The starting design was a 64-residue minibinder against phosphoglycerate mutase from Pseudonocardiaceae. Its first helix lay across a target surface made largely of loops, and its second helix touched one of those loops. All structures and effects on binding described here were estimated by computation, and none was measured.

Target sequence: MVEIRLIRHGQTIGYHADLGLTDLGRQQAAAKAAELAGTLRPGEPVRIVHAPLVRAAETAGEIARGLVAAGFGLAGTDPTVDRRFDNFRLWCGNRALDPTEAYAVYAEALEGDRSSRPPWFDEMDQFWKILAAGEDPITYWLTQPTQHWEPAALAVRRFWHGMVGSARDAVPGLRLLVATHSGCIRAVAAAAFGYDPGEPENTEDVRIVLPVGGERGRLTYRGRTVEVVAPTTAAPPWVSDVTSHHQAEEPTPARL

Starting design: MTEEAFAERLEILKVMLEVLLANPKTPSEDFKKLRKEFEILAKSGDQDAIDKLEFVNKYLKERQ

Structure prediction before any mutation:
């Protein structure tokens, strides 16, 4: 069996630029490390991966430091980037950008002539205005049809590709820790439960248990456990292929 | 546009089409917006984009 934890990054300084954790965010990640250490047995294999942005990297770094200080060894060169667990993205004409990266191009367009605004502008503007008002932009992303945001169903498929791929190559008993973003974690949980369970707190996790090489397992969030089946093992076309031979051979149509 | 960017955009549009079709209350205007996006990609000659454009066109005709 492989246990995977999808962990929301600690509190960040802000979402308008690629900013790191606050002091509280670092404390949250350290407390998460202590919690995780209490669940590990000596010699259990642990891996830590993270989404590319600094707030996710620093969360993974704090967790890694705490686990090492508690006497646990890490596998490989961890923490490492795994873009399969990146945030959801906005199509900005010729490339897809996560919401923080998209804010930079949106802010430039906001200052420019209204008649020159790109087709994706209104979708970012609505997302950002909800966020800036202290409301829930992830509900907007999960529930509204858009043309430029990566659909939640696709983000869920990408995350499952990452989880199944990690379980395929795992040493039995592996604990995989993934520092990532609330929207994708929430989308994975929502797909599993059939309803939106709400925004995870900073460093709160969704736990998935899969057999080594399996695509059927269990997902636990906030005390509720459900049986889950991966929707597909086929990577979205833009995901870098670290095991291209396996990606080409095994779509999982029964899970669509 | 690169091959990678094209493939990413096409997959996004295909999943958006699935989302719109799953809701029977989806306004025809949302399908028309998606059609414009498939038209852009289909100009490259990509067969999957052409097939999706043809599907959306037939679907919109049936709703008239």
């Amino acid at each position: 069996m492989v246990e995977i934890r999808l962990i929301r990054h600690g509190q960040t300084i802000g979402y308008h630029a690629d900013l790191g954790l606050t002091d509280l965010g670092r404390q949250q990640a350290a407390a998460k490390a202590a919690e995780l250490a209490g669940t590990l047995r000596p010699g259990e294999p642990v891996r830590i991966v993270h989404a590319p942005l600094v707030r996710a990297a620093e969360t993974a770094g704090e967790i890694a430091r705490g686990l090492v200080a508690a006497g646990f060894g890490l596998a490989g060169t961890d923490p490492t980037v795994d873009r399969r667990f990146d945030n959801f993205r906005l199509w900005c004409g010729n490339r897809a950008l996560d919401p923080t990266e998209a804010y930079a191009v949106y802010a430039e367009a906001l200052e420019g002539d209204r008649s020159s605004r790109p087709p994706w502008f209104d979708e970012m503007d609505q997302f950002w205005k909800i966020l800036a008002a202290g409301e829930d932009p992830i509900t907007y992303w999960l529930t509204q049809p858009t043309q430029h945001w990566e659909p939640a169903a696709l983000a869920v498929r990408r995350f499952w590709h990452g989880m199944v791929g990690s379980a395929r190559d795992a040493v039995p008993g592996l604990r995989l820790l993934v520092a990532t973003h609330s929207g994708c974690i929430r989308a994975v949980a929502a797909a599993a439960f059939g309803y939106d369970p709400g925004e995870p707190e900073n460093t709160e996790d969704v736990r998935i248990v899969l057999p080594v090489g399996g695509e059927r397992g269990r997902l636990t969030y906030r005390g509720r456990t459900v049986e889950v089946v991966a929707p597909t093992t086929a990577a979205p076309p833009w995901v870098s292929d670290v095991t291209s031979h396996h990606q080409a051979e095994e779509p999982t149509p029964a899970r669509l | 546009m690169t091959e990678e960017a094209f493939a990413e955009r096409l997959e996004i549009l295909k999943v958006m089409l699935e989302v719109l079709l799953a809701n029977p209350k989806t306004p025809s205007e949302d399908f028309k917006k998606l059609r414009k996006e498939f038209e852009i990609l289909a100009k490259s000659g990509d067969q999957d984009a052409i097939d999706k454009l043809e599907f959306v066109n037939k679907y919109l005709k049936e709703r008239q």

Binder Met1, Ala5 and Arg9 gathered around target Trp91, while binder Glu8 and Glu11 formed salt bridges with target Arg89 and Arg157, respectively. Binder Ile12, Val15 and Met16 covered target Pro151. Each step mutated the template, meaning the best design so far.

## Step 1: Met16Val and Lys33Leu

Met16, in helix 1, contacted target Thr146, Gln147, His148 and Pro151, and Lys33, in helix 2, touched target Gln147. Met16Val and Lys33Leu, applied together, yielded a far looser predicted binder that could not be placed reliably. Valine may have lacked methionine's reach, but the two effects were not separated.

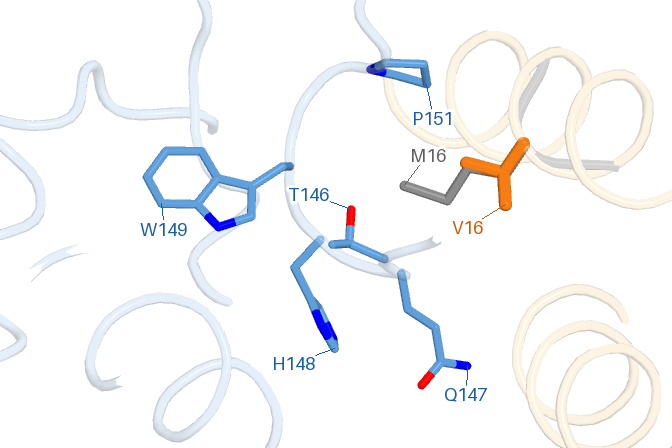
Met16Val overlaid on the template pose, with the old side chain gray, the new one orange, and target residues including Gln147 and Pro151 blue. In every panel, a dashed line is a polar contact in that particular model; the discussion ignores those that don't recur across predictions.

## Step 2: Ala5Ile and Leu13Ser

In helix 1, Ala5 rested against target Trp91 and Leu13 grazed target Gln147. With Ala5Ile and Leu13Ser introduced, predicted affinity fell sharply, and no dependable pose emerged. Isoleucine may have crowded the tryptophan, or serine may have weakened the binder's own packing.

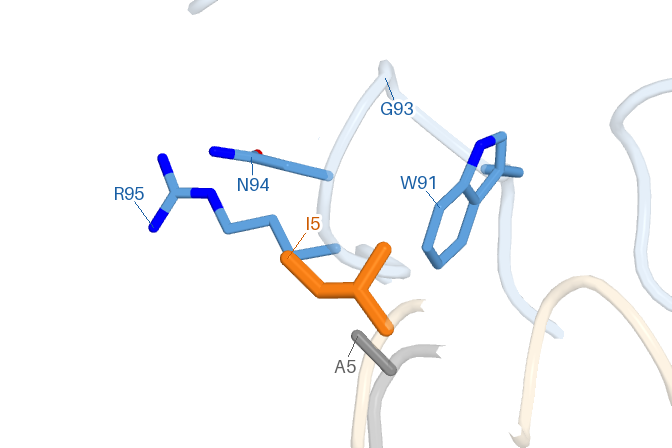
Ala5Ile overlaid on the template pose near target Trp91 and Gly93.

## Step 3: Glu11Tyr

Besides pairing with target Arg157, Glu11 lay against target Leu154, Pro237 and Trp238. Glu11Tyr seemed to enhance predicted affinity, and the variant became the template.

Tyrosine kept the nonpolar contacts, added target Pro236 and hydrogen-bonded to the backbone of target Ala234. Binder Glu18 took over the salt bridge, while binder Ile12 and Met16 lost target Pro151 and Thr146, respectively. This largely nonpolar patch probably suited tyrosine better than a short acidic side chain.

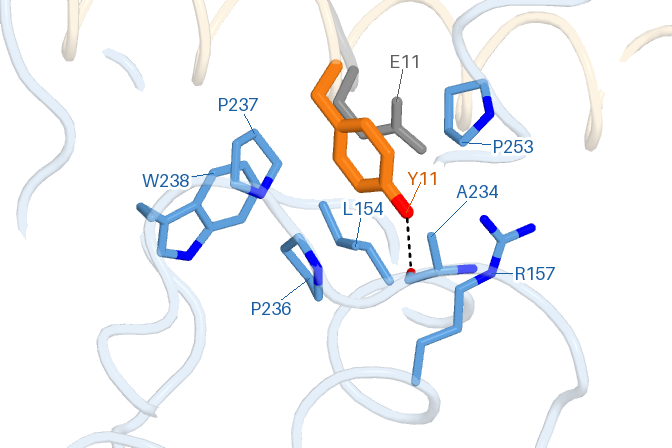
Glu11Tyr among target Leu154, Arg157, Ala234, Pro236, Pro237 and Trp238.

## Step 4: Leu34Ser

Leu34, in helix 2, hydrogen-bonded through its backbone to target Gln147. According to the prediction, the Leu34Ser variant bound far worse than the template, and its placement was uncertain. Serine can make the same backbone bond, so that contact did not explain the loss. Leucine may have helped hold the helices together.

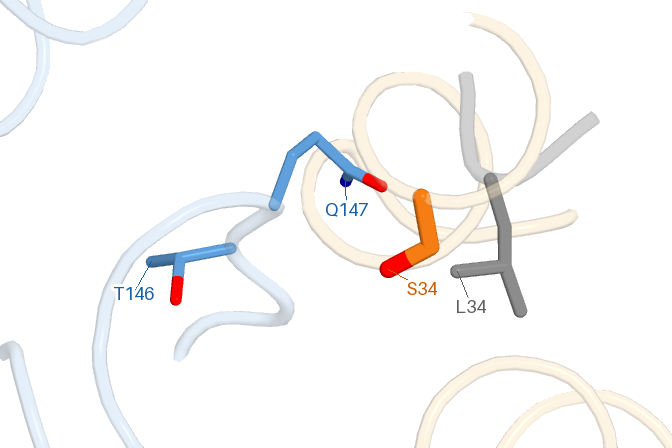
Leu34Ser overlaid on the template pose beside target Thr146 and Gln147.

## Step 5: Ile12Lys

Ile12 now sat against target Leu154 and Trp238. Ile12Lys yielded a much looser predicted binder with no well-defined pose. Burying a charge among these hydrophobic residues was probably costly.

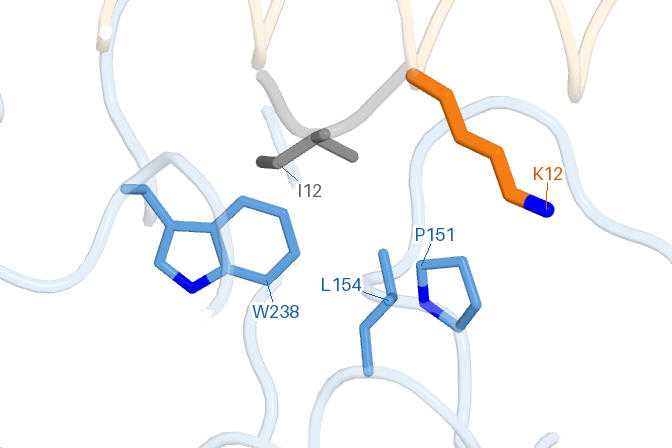
Ile12Lys with target Pro151, Leu154 and Trp238.

## Step 6: Met1Phe

Met1, just ahead of helix 1, leaned on target Trp91. With Met1Phe introduced, computed affinity dropped steeply, and the binder had no settled position. A rigid ring may have fitted less readily than flexible methionine, although that lone contact hardly explained so large an effect.

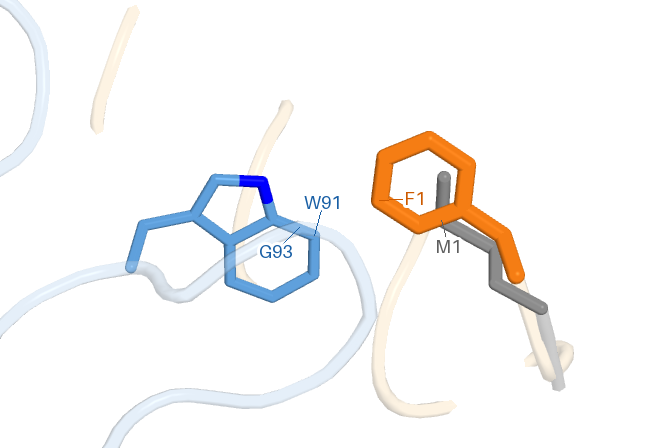
Met1Phe overlaid on the template pose near target Trp91 and Gly93.

## Step 7: Tyr11Glu and Val15Glu

Tyr11 engaged target Leu154 and the loop from Ala234 to Trp238, while Val15 touched target Pro151, Leu154 and Arg157. Tyr11Glu with Val15Glu appeared to diminish predicted affinity greatly, leaving no trustworthy pose. The first mutation undid an earlier gain, and the second presumably added a penalty by putting charge against a mostly nonpolar surface.

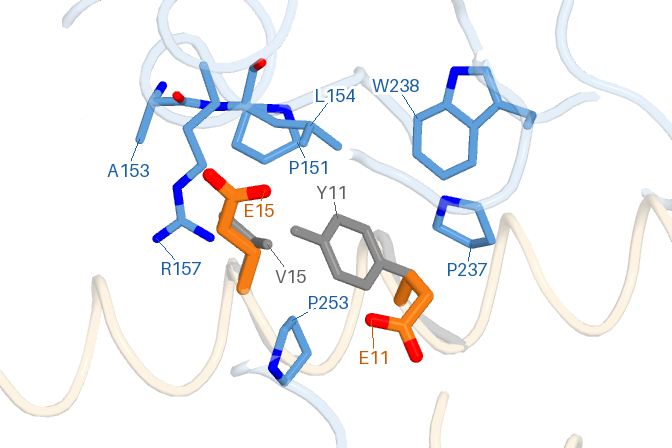
Tyr11Glu and Val15Glu overlaid on the template pose near target Pro151, Leu154, Arg157 and Trp238.

## Step 8: Glu8Leu and Lys33Leu

Glu8 paired with target Arg89 and touched target Trp238, and Lys33 lay against target Gln147. The variant carrying Glu8Leu and Lys33Leu was predicted to bind far worse than the template and could not be positioned with confidence. Leucine cannot form the salt bridge, but either mutation could have been responsible.

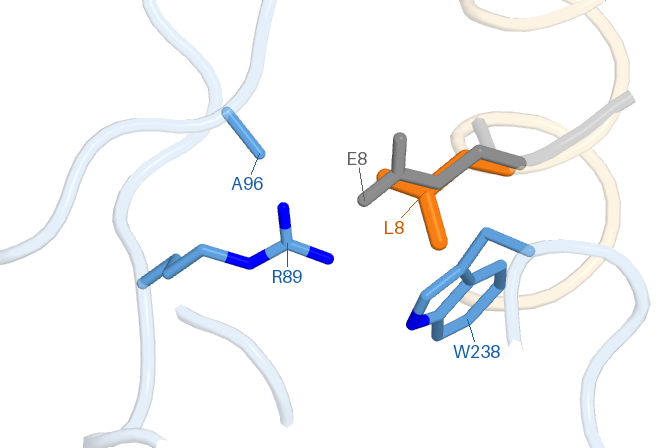
Glu8Leu overlaid on the template pose beside target Arg89, Ala96 and Trp238.

## Step 9: Ile12Trp and Glu37Gln

Ile12 contacted target Leu154 and Trp238, and Glu37, in helix 2, contacted target Gln147. Ile12Trp and Glu37Gln together yielded a far tighter predicted binder, and both joined Tyr11 in the template.

Trp12 retained isoleucine's partners and also reached target Arg89, Leu90, Trp91, Ala96, Trp149 and Glu150, whereas Gln37 stayed on target Gln147. Binder Glu8 gained target Trp91 as Met1 left it, and binder Val15 gained target Ala153. The indole plausibly filled a pocket that isoleucine had left partly empty, though its contribution was not isolated from that of Gln37.

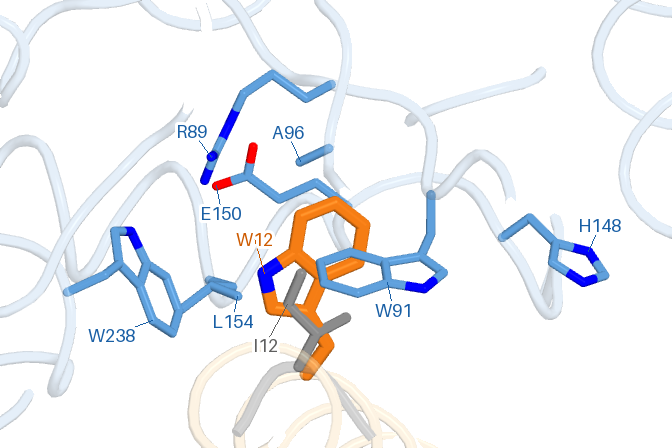
Ile12Trp among target Arg89, Trp91, Ala96, Glu150, Leu154 and Trp238.

## Step 10: Glu8Leu and Leu34Phe

Glu8 bridged to target Arg89 and touched target Trp91 and Trp238, while the Leu34 backbone bonded to target Gln147. With Glu8Leu and Leu34Phe introduced, modelled affinity fell.

Leu8 kept both tryptophan contacts but lost the salt bridge, and Phe34 lay along target Pro145, Thr146 and Gln147. Binder Trp12 and Gln37 gained hydrogen bonds, and Met1 replaced Ala5 against target Trp91, but binder Tyr11 and Trp12 both lost target Trp238. The losses apparently outweighed the gains, with neither mutation singled out.

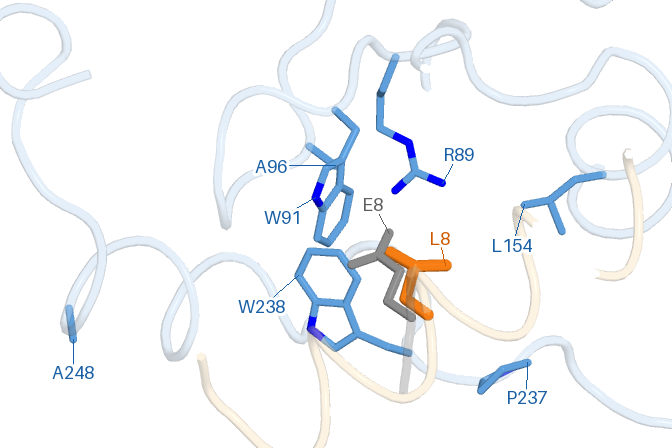
Glu8Leu with target Arg89, Trp91 and Trp238.

## Step 11: Asp30Glu

Asp30, in helix 2, rested on target Pro145. Asp30Glu seemed to leave predicted affinity intact, and the template was retained. Glutamate made the same contact, suggesting that extra length offered little here.

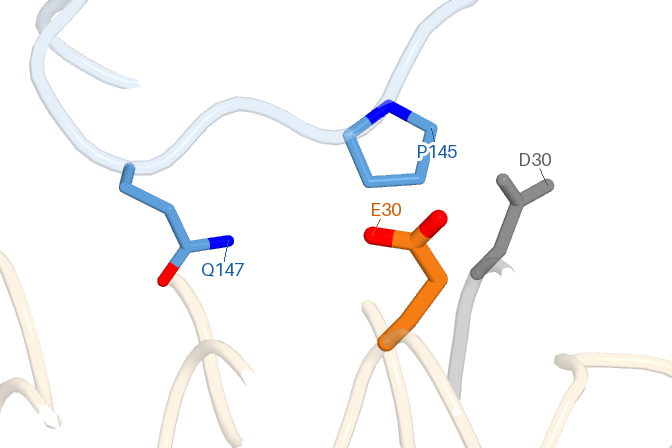
Asp30Glu beside target Pro145 and Gln147.

## Step 12: Tyr11Arg

Tyr11 covered target Leu154, Pro236, Pro237 and Trp238. According to the prediction, the Tyr11Arg variant bound about as well as the template, and it was not carried forward.

The pose shifted, and Arg11 kept only target Leu154. Target Trp238 exchanged binder Glu8 and Trp12 for binder Leu17, Leu21 and Lys52. This rearrangement may have compensated for the lost ring.

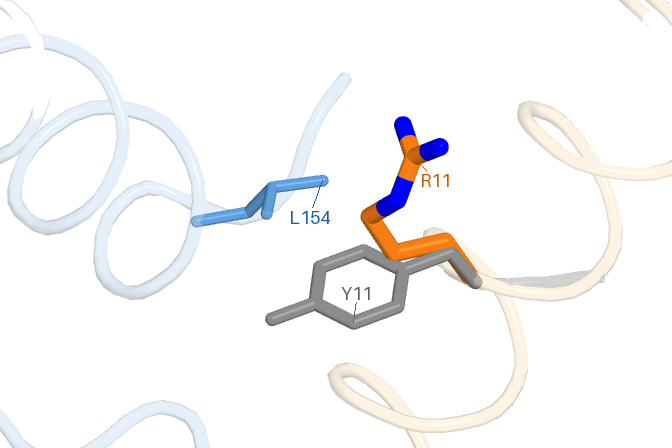
Tyr11Arg near target Leu154, with the template overlaid on the variant's pose.

## Step 13: Trp12Val and Lys33Gln

Trp12 occupied the pocket lined by target Trp91, Trp149, Leu154 and Trp238, and Lys33 touched target Gln147. Applying Trp12Val and Lys33Gln gave a far looser predicted binder without a reliable pose. Valine was probably too small for the pocket, although Lys33Gln may also have contributed.

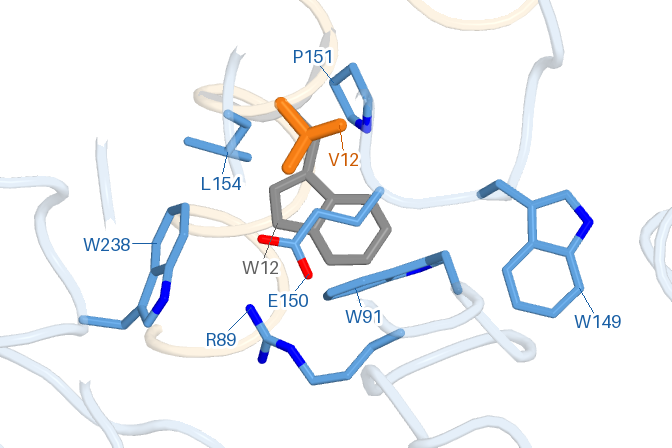
Trp12Val overlaid on the template pose among target Trp91, Trp149, Leu154 and Trp238.

## Step 14: Asp30His

Asp30 had target Pro145 as its only partner. With Asp30His introduced, predicted affinity held roughly steady, and the template was unchanged. Histidine kept that contact, and binder Leu20 also reached the proline. A negative charge therefore seemed unnecessary here.

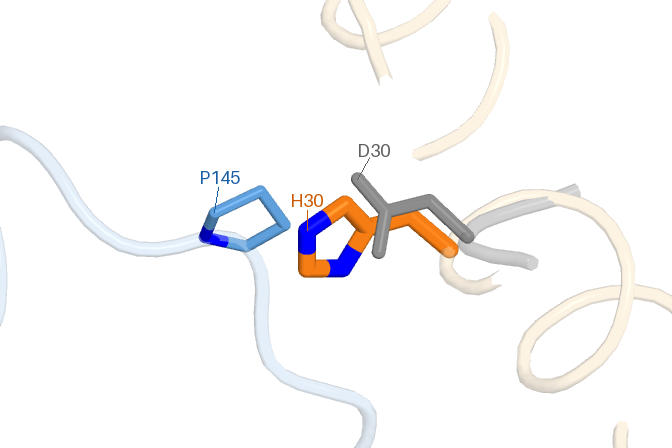
Asp30His beside target Pro145.

## Step 15: Arg9Met and Trp12Met

Arg9 lay against target Trp91 and hydrogen-bonded to the backbone of target Gln147, while Trp12 filled the adjacent pocket. Arg9Met with Trp12Met appeared to diminish computed affinity severely, and the binding mode was unresolved. Methionine offers neither arginine's hydrogen-bond donors nor tryptophan's broad face, so either loss could have mattered.

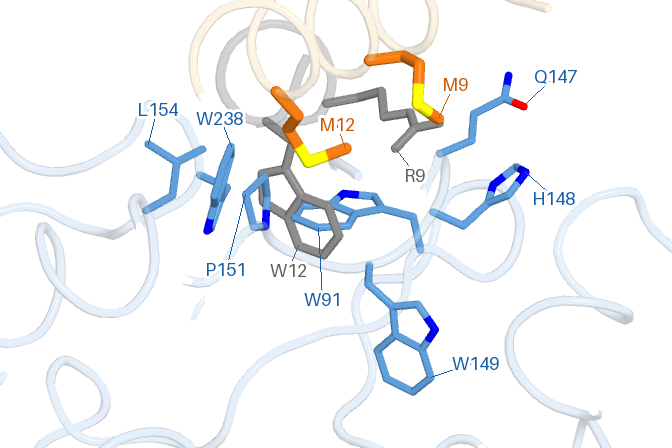
Trp12Met and Arg9Met with target Trp91, Gln147, Trp149 and Trp238.

## Step 16: Arg9Ser and Lys33His

Arg9 and Lys33 met target Gln147 from different helices, with Arg9 also touching target Trp91. The variant carrying Arg9Ser and Lys33His was predicted to bind much worse than the template, with no convincing placement. Serine was probably too short to span both target residues, though an effect of histidine could not be excluded.

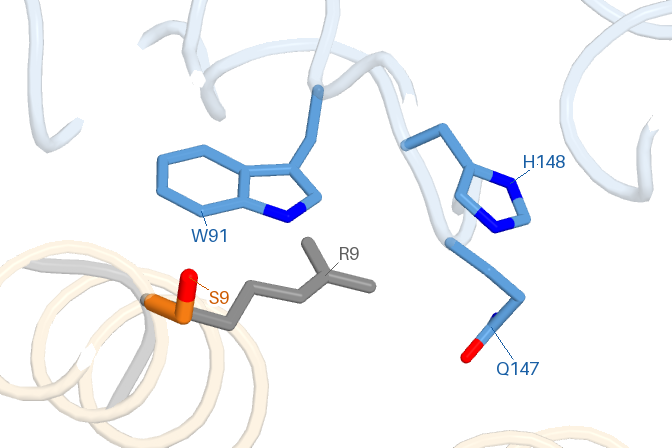
Arg9Ser overlaid on the template pose near target Trp91, Gln147 and His148.

## Step 17: Met16Glu and Lys32Glu

Met16 contacted target Gln147 and Pro151, whereas Lys32, in helix 2, had no consistent target partner. Met16Glu and Lys32Glu yielded a far looser predicted binder whose position was uncertain. A carboxylate may have been unfavorable against the proline, or the charge reversal may have disturbed helix 2.

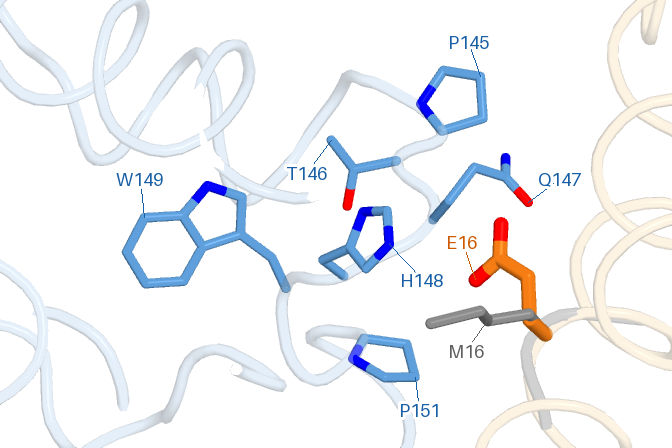
Met16Glu overlaid on the template pose near target Gln147, His148 and Pro151.

## The resulting design

The best design came from step 9 and carried Glu11Tyr, Ile12Trp and Glu37Gln. It was predicted to bind far better than the starting design, with a confidently modelled interface.

Final design: MTEEAFAERLYWLKVMLEVLLANPKTPSEDFKKLRKQFEILAKSGDQDAIDKLEFVNKYLKERQ

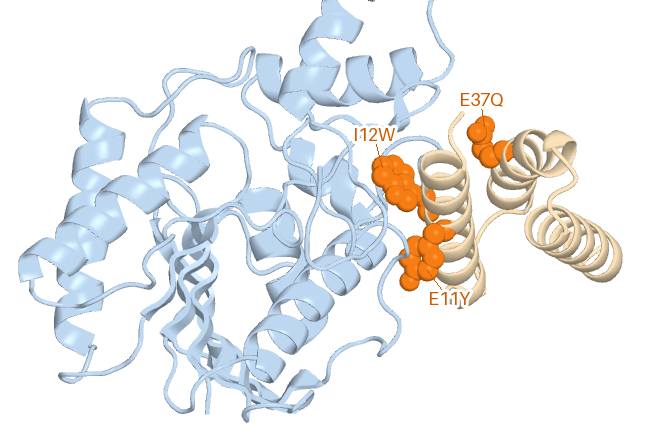
The final complex, with the target pale blue, the binder pale orange and the side chains that differ from the start as orange spheres.

The predictions favored an interface carried mainly by helix 1, with tryptophan at binder position 12 in the pocket between target Trp91, Trp149, Leu154 and Trp238. At binder position 11, tyrosine outperformed glutamate, and arginine matched tyrosine in a shifted pose. The favored design also kept Glu8 for target Arg89, the long hydrogen-bond donor Arg9 for the backbone of target Gln147, and nonpolar Val15 and Met16 over target Pro151. Most of these preferences were inferred from paired mutations.

Helix 2 met target Gln147 through Lys33, Leu34 and Gln37, while its position 30 accepted aspartate, glutamate or histidine. Single mutations argued against lysine at binder position 12, serine at 34 and phenylalanine at 1. Less directly, the predictions disfavored smaller side chains at 12, acidic ones at 15 or 16, and removal of the polar contacts at 8 and 9.